A nanobody against the chaperone DnaJ

The surface this nanobody covers belongs to the molecular chaperone DnaJ from an unclassified Thalassotalea, and the sequence used may be just one domain of it. Several beta strands present a mix of greasy and polar side chains, and beside them lies a helix that runs into the tail of the chain.

The target sequence: MNKYRLVLVTFSLFTALSANAKTSIGYDSVESALTALKSKQGAQFSQQGGWTIVAEQEDGDYVLWSFTPTEHDAHPAAVKRKIVEKDKQIHIEMTALCQASKSQCDALIEEFKLLNDKIRQSMSQQ

The starting nanobody: QVQLQESGGGLVQAGGSLRLSCAASGNTLGLYLIGWYRQAPGKEREFVAAITSGGLTNYADSVKGRFTISRDNAKNTVYLQMNSLKPEDTAVYYCASLLFSYWGQGTQVTVSS

The predicted pose of the binder on its target:
Amino acid sequence: MNKYRLVLVTFSLFTALSANAKTSIGYDSVESALTALKSKQGAQFSQQGGWTIVAEQEDGDYVLWSFTPTEHDAHPAAVKRKIVEKDKQIHIEMTALCQASKSQCDALIEEFKLLNDKIRQSMSQQ
Amino acid sequence: QVQLQESGGGLVQAGGSLRLSCAASGNTLGLYLIGWYRQAPGKEREFVAAITSGGLTNYADSVKGRFTISRDNAKNTVYLQMNSLKPEDTAVYYCASLLFSYWGQGTQVTVSS
């Protein structure tokens, strides 16, 4: 009568965890985001003031990407804004990846927050 | 690069009507959220009306019931129908792509008493 069962399954499955961390924009880097969008069907590209602007859709919602030009203090950075129309209101869900210094990145994010506030005010019923 | 061009301004008597157009050229990325703003001499620019690609609209209180914003996606154009015009509506009117923060060059509307 054997009362001991030796089941030793050791997986040293220490995989590289870095590649699967979803950044706030869903890509590992600003460059990888831009590369992926360039190959995406339905993504529409434009230049505005030296910025690269990309429009696409996610789950039927309009998505707008803003990529810094090379000379921008926060370069490289990508700001993703998802525009959701719900209950006769507009909602802006913003995420960003910024690969510059903390102070330069903070300034960029604050600039977009102020822009988004002005947009919300324009769509306010008040 | 996207460009916005306003048209349809002019001189009109009080009580009259005008229709402004905001046409986009280049690609149409900037047309998702279009706003009309106006600036009278010596005053700050003020909001007039806005429209989304889905047709959601908003108006300044001073123009509600008199102005109507609309869009024709096939023509890449947003319109501002201005009825019951008053001398205080006299201004340069600008259309703007709000998500990208860029503007047309403006069209003059002058309402005489």

Numbering runs sequentially along each chain and follows no antibody scheme. All structures and outcomes here are computed, not measured.

At the start, the nanobody's CDR1 and CDR3 loops lie mostly on the strands, around the target's S46, I53, Y62 and L64. CDR2 spans the target's E85 and the helix residue M123, while the framework meets the target's S122. Each mutant is built on the best design so far, the baseline, and compared with it.

The predicted interaction between the target and the L56I/L98Y/Y102W mutant suffers. In CDR2, I56 trades the target's Q89 for E85. In CDR3, Y98 and W102 turn glancing contacts into hydrogen bonds with the target's S122 and Q48, respectively, while the nanobody's N27 loses its bond to the target's S46. No single mutation can be blamed.

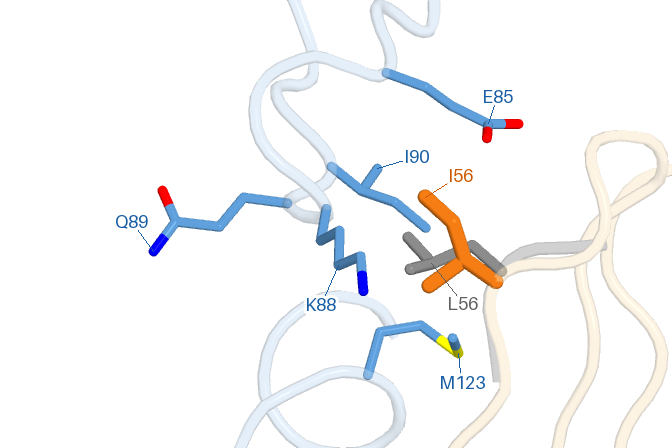
L56I beside the target's E85, K88 and Q89, with the old side chain gray, the new one orange and target residues blue. Dashes in these pictures mark polar contacts in a single prediction; the text counts only contacts that most of the models share.

Grafting T52N onto the baseline loosens its modelled grip. This CDR2 threonine hydrogen bonds to the target's E85 and rests against both E85 and M123. Asparagine keeps only the bond, which suggests that the packing of threonine's branched, methyl-bearing side chain matters too.

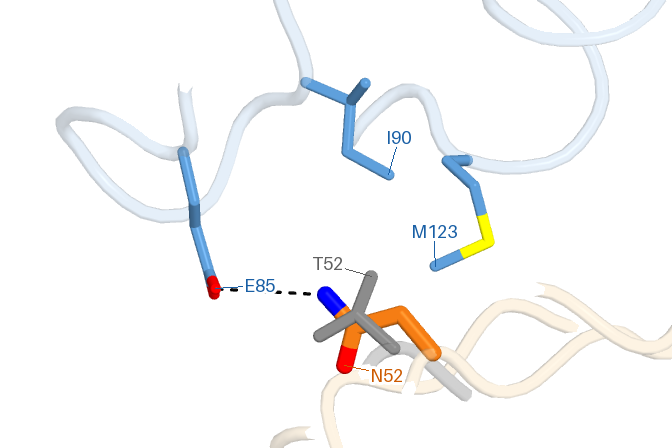
T52N with the target's E85, I90 and M123.

The N58T change in CDR2 is predicted to hurt. Asparagine bonds to the target's backbone at S122 and S124 and leans on M123, whereas threonine touches the target's I90 instead. The pose shifts, and the nanobody's T52 loses its hold on the target's E85. The longer amide probably helps anchor CDR2 at the end of the helix.

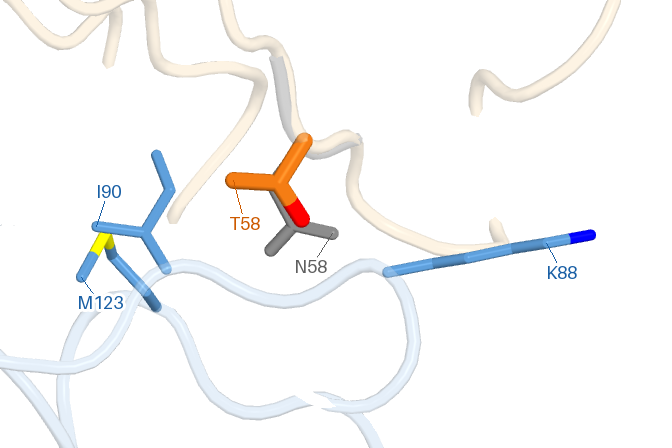
N58T near the target's K88, I90 and M123, with the old binder laid onto the new pose.

Computed binding suffers badly in the A50W/T52I mutant. Both CDR2 side chains reach the target's I90, and tryptophan bonds to the backbone of its M123. Isoleucine, though, has no hydroxyl for the target's E85, and the nanobody's N27, L56 and T57 also lose contacts. The missing bond, the added bulk or both may be responsible.

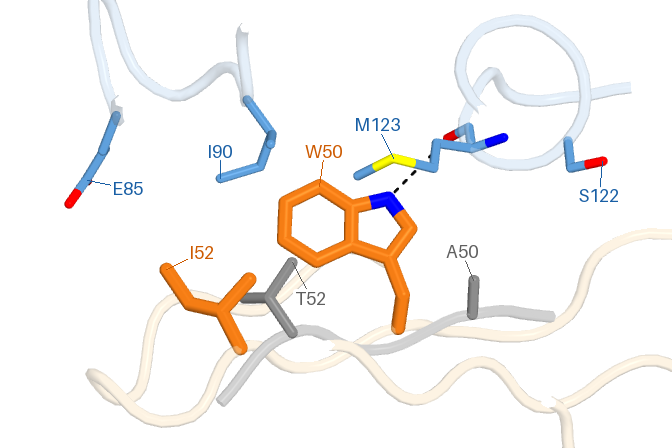
A50W and T52I with the target's E85, I90 and M123.

Adding L33F/T52G/N58G weakens the baseline's predicted hold. In CDR1, F33 keeps the target's I119 and exchanges M123 for I83 and I90. The glycines strip CDR2 of the side chains that bond to the target's E85 and to the backbone at the end of its helix, a plausible cost given the earlier single mutants.

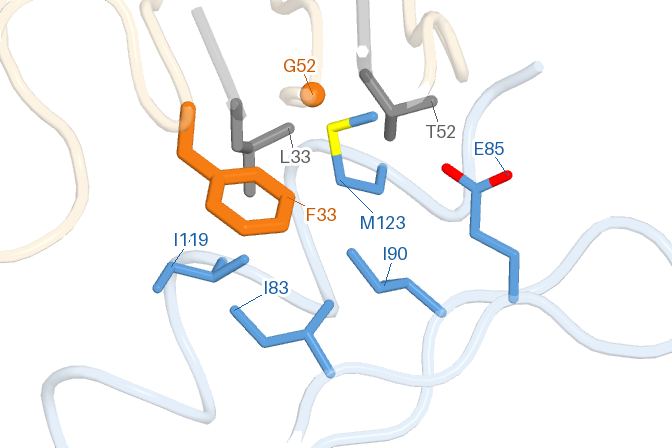
L33F and T52G among the target's I83, E85, I119 and M123.

The L29F/L33I change in CDR1 seems to help in the model, and it becomes the baseline. I33 touches the target's I90 where leucine touched I119 and M123. F29 finds no stable partner in this structure, although leucine met the target's S46, A55 and Y62. These contacts do not explain the gain.

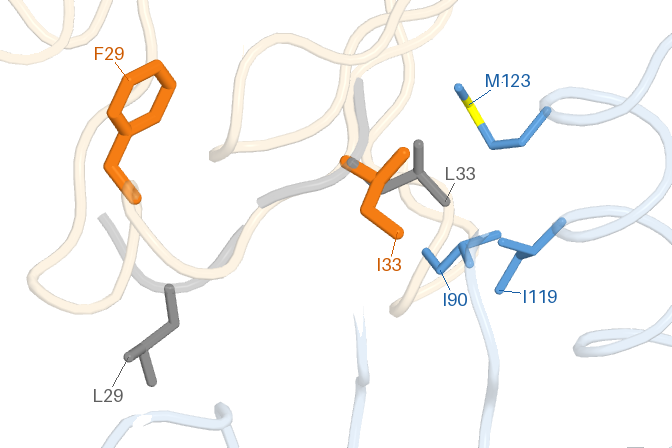
L29F and L33I with the target's I90, I119 and M123, the old binder laid onto the new pose.

The predicted interaction is essentially unaffected by T28M. Threonine in CDR1 only grazes the target's Q44, and the longer methionine reaches its S46 and I53. The extra contact brings no clear advantage, so T28 stays.

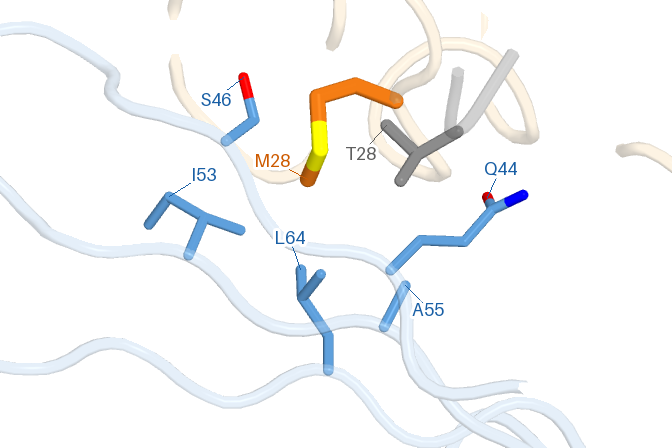
T28M near the target's Q44, S46 and I53.

Grafting N27S onto the baseline leaves its expected grip about the same. In this baseline, the CDR1 asparagine only brushes the target's F45 and S46, so there is probably little to lose when serine makes no lasting contact. N27 is retained.

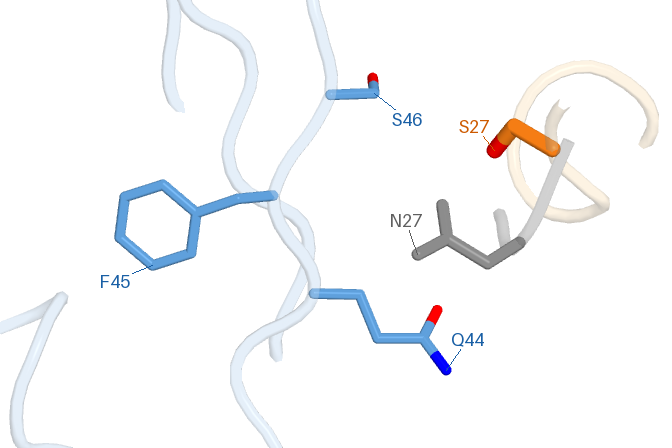
N27S beside the target's Q44, F45 and S46.

The L56Q/F100M change appears to hurt modelled binding. Q56 gains a hydrogen bond to the target's E85 but gives up its Q89 and M123. In CDR3, M100 keeps the target's I53 and loses L64. Reduced hydrophobic contact may outweigh the new bond, though the two mutations cannot be separated.

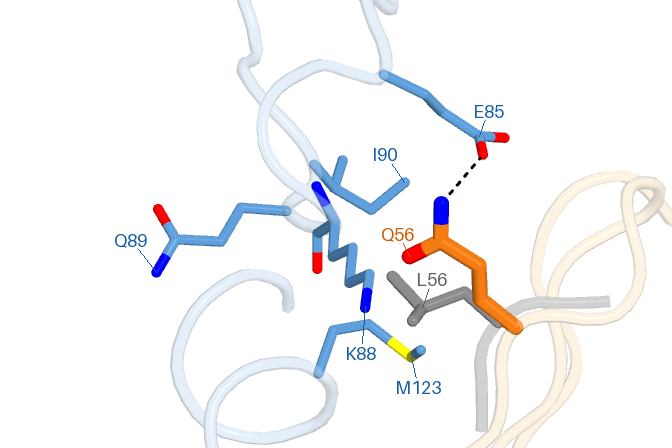
L56Q with the target's E85, K88, Q89 and M123.

The computed interaction benefits from F100I, which joins the baseline. Phenylalanine lies against the target's I53 and L64, while isoleucine sits against its I53 and Q48. The nanobody's Y32 also settles onto the target's E85. A compact, branched side chain may fit this part of the strands better than a flat ring.

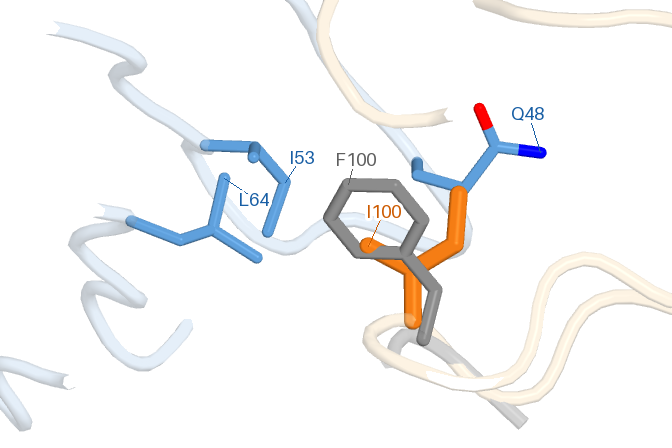
F100I with the target's Q48, I53 and L64.

Adding G30L/L31T/G54S tightens the predicted grip, and all three mutations carry forward. In CDR1, L30 lays a hydrophobic side chain on the target's S46 and I53, where glycine had none to offer. Position 31 goes from skimming the target's Y62 to no steady contact. In CDR2, S54 adds a hydrogen bond to the target's E85. The nanobody's I100 lets go of the target's I53, and Y32 stops packing against the target's E85. The glycine replacements are the likeliest contributors, but neither is tested alone.

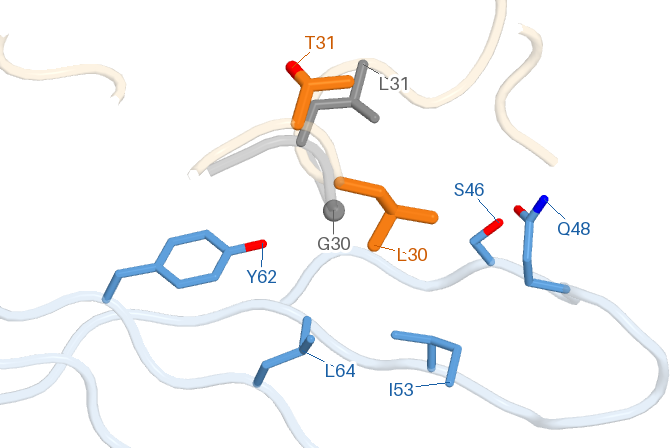
G30L and L31T near the target's S46, I53 and Y62.

The I33V/N58V/L99D change is predicted to hurt a great deal. V33 hardly reaches the target's M123, which I33 contacts in this baseline, and V58 cannot make asparagine's bonds to the target backbone. In CDR3, D99 keeps the backbone bond to the target's R81 and contact with its L64, but loses its Y62 and I83. Placing a charge on that greasy patch is probably costly, although any of the three could contribute.

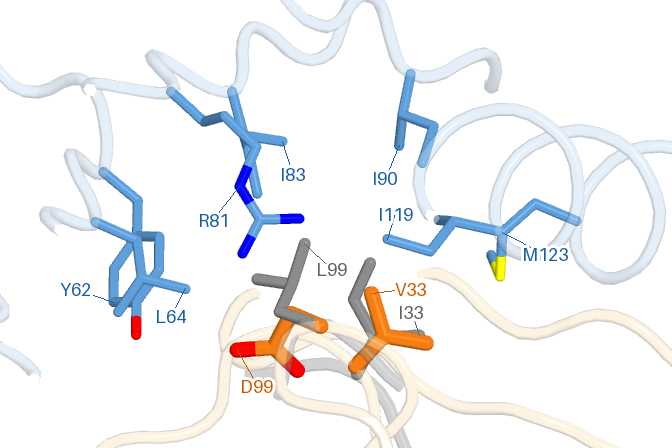
L99D and I33V with the target's Y62, L64, R81, I83 and M123.

The modelled interaction with the L30F/L98R/I100V mutant suffers severely. F30 spreads widely over the target's strands, including Q44, F45 and A55, and V100 moves its packing to the target's L64. Where L98 rested on the target's I119, R98 only skims the helix near its like-charged K118. The framework's V2 and Y37 lose their bonds to the target's Q48 and S122. Crowding by the ring or the misplaced charge could be the cause.

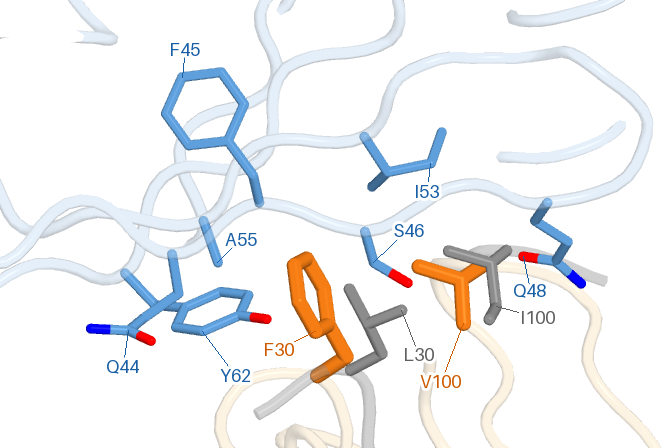
L30F and I100V among the target's Q44, S46, Q48 and I53.

Grafting I100R onto the baseline loosens its computed grip. Arginine hydrogen bonds to the target's S46 and Q48, but the nanobody's V2 loses its own bond to that Q48, and L30 comes off the target's I53. The long, charged side chain seems to make its contacts at its neighbours' expense.

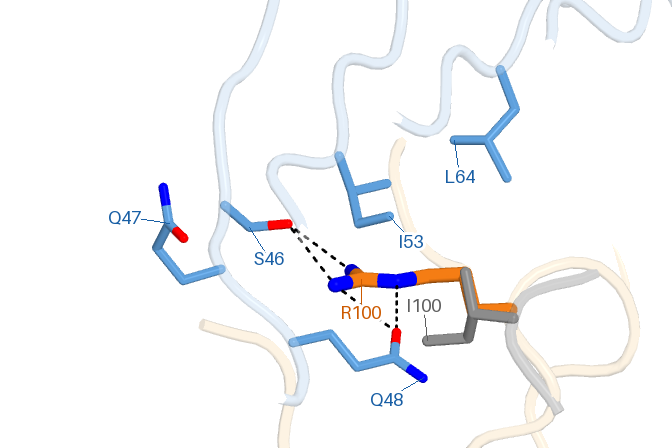
I100R with the target's S46, Q48 and I53.

The I100L change seems to do nothing to predicted binding, so isoleucine stays. Leucine keeps the target's Q48 and adds its I53, suggesting that either branching pattern suits an aliphatic side chain of this size.

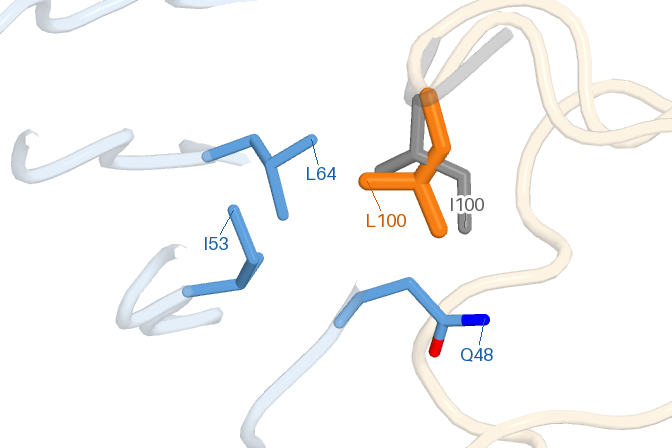
I100L with the target's Q48, I53 and L64.

The expected interaction suffers with L30I. Isoleucine holds on to the target's I53 but loses its S46. The two isomers are evidently not interchangeable here, perhaps because branching next to the backbone keeps isoleucine from covering both residues.

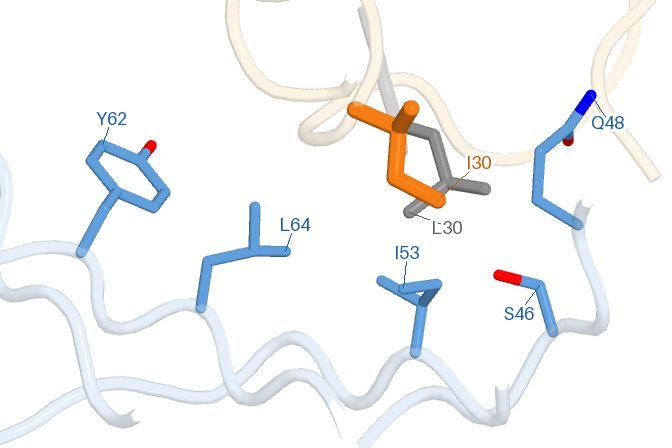
L30I near the target's S46, I53 and Y62.

The best design overall carries L29F/G30L/L31T/L33I/G54S/F100I. It is predicted to bind far better than the starting nanobody, and its interface is modelled with confidence.

Its sequence: QVQLQESGGGLVQAGGSLRLSCAASGNTFLTYIIGWYRQAPGKEREFVAAITSSGLTNYADSVKGRFTISRDNAKNTVYLQMNSLKPEDTAVYYCASLLISYWGQGTQVTVSS

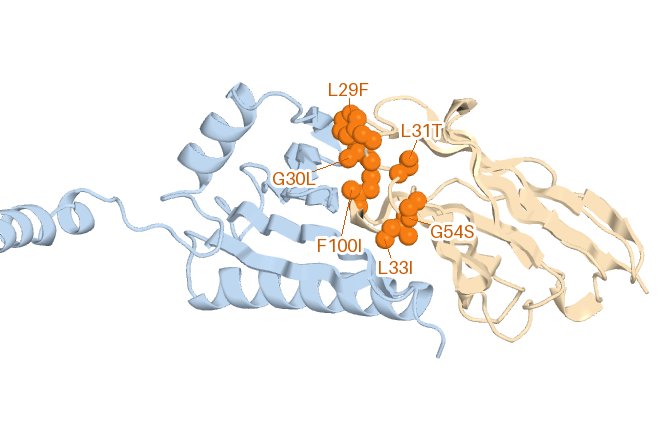
The whole final complex, with the target pale blue, the binder pale orange and side chains that differ from the start as orange spheres.

On the target's strands, the predictions favor hydrophobic side chains of the appropriate shape. That means leucine at nanobody position 30 over the target's S46 and I53, and isoleucine or leucine at 100 against the target's Q48. In the final model, the nanobody's L99 covers the target's Y62, L64 and I83, and its F29 lies across the target's Q44, F45, S46 and A55.

Around the target's E85, they favor hydroxyl groups, supplied by the nanobody's Y32, T52 and S54, with threonine adding packing as well. At the helix, they favor asparagine at nanobody position 58 to bond with the backbone, while the nanobody's aliphatic I33, L56 and L98 cover the target's M123 and I119.

The predictions argue against replacing the nanobody's T52 or N58 and against arginine at 100. Less certainly, since the evidence comes from combined mutations, they disfavor charge at 98 or 99 and large rings at 30 or 50. Extra hydrogen bonds and broader contact repeatedly fail to improve predicted binding when the same mutant gives up contacts already in place.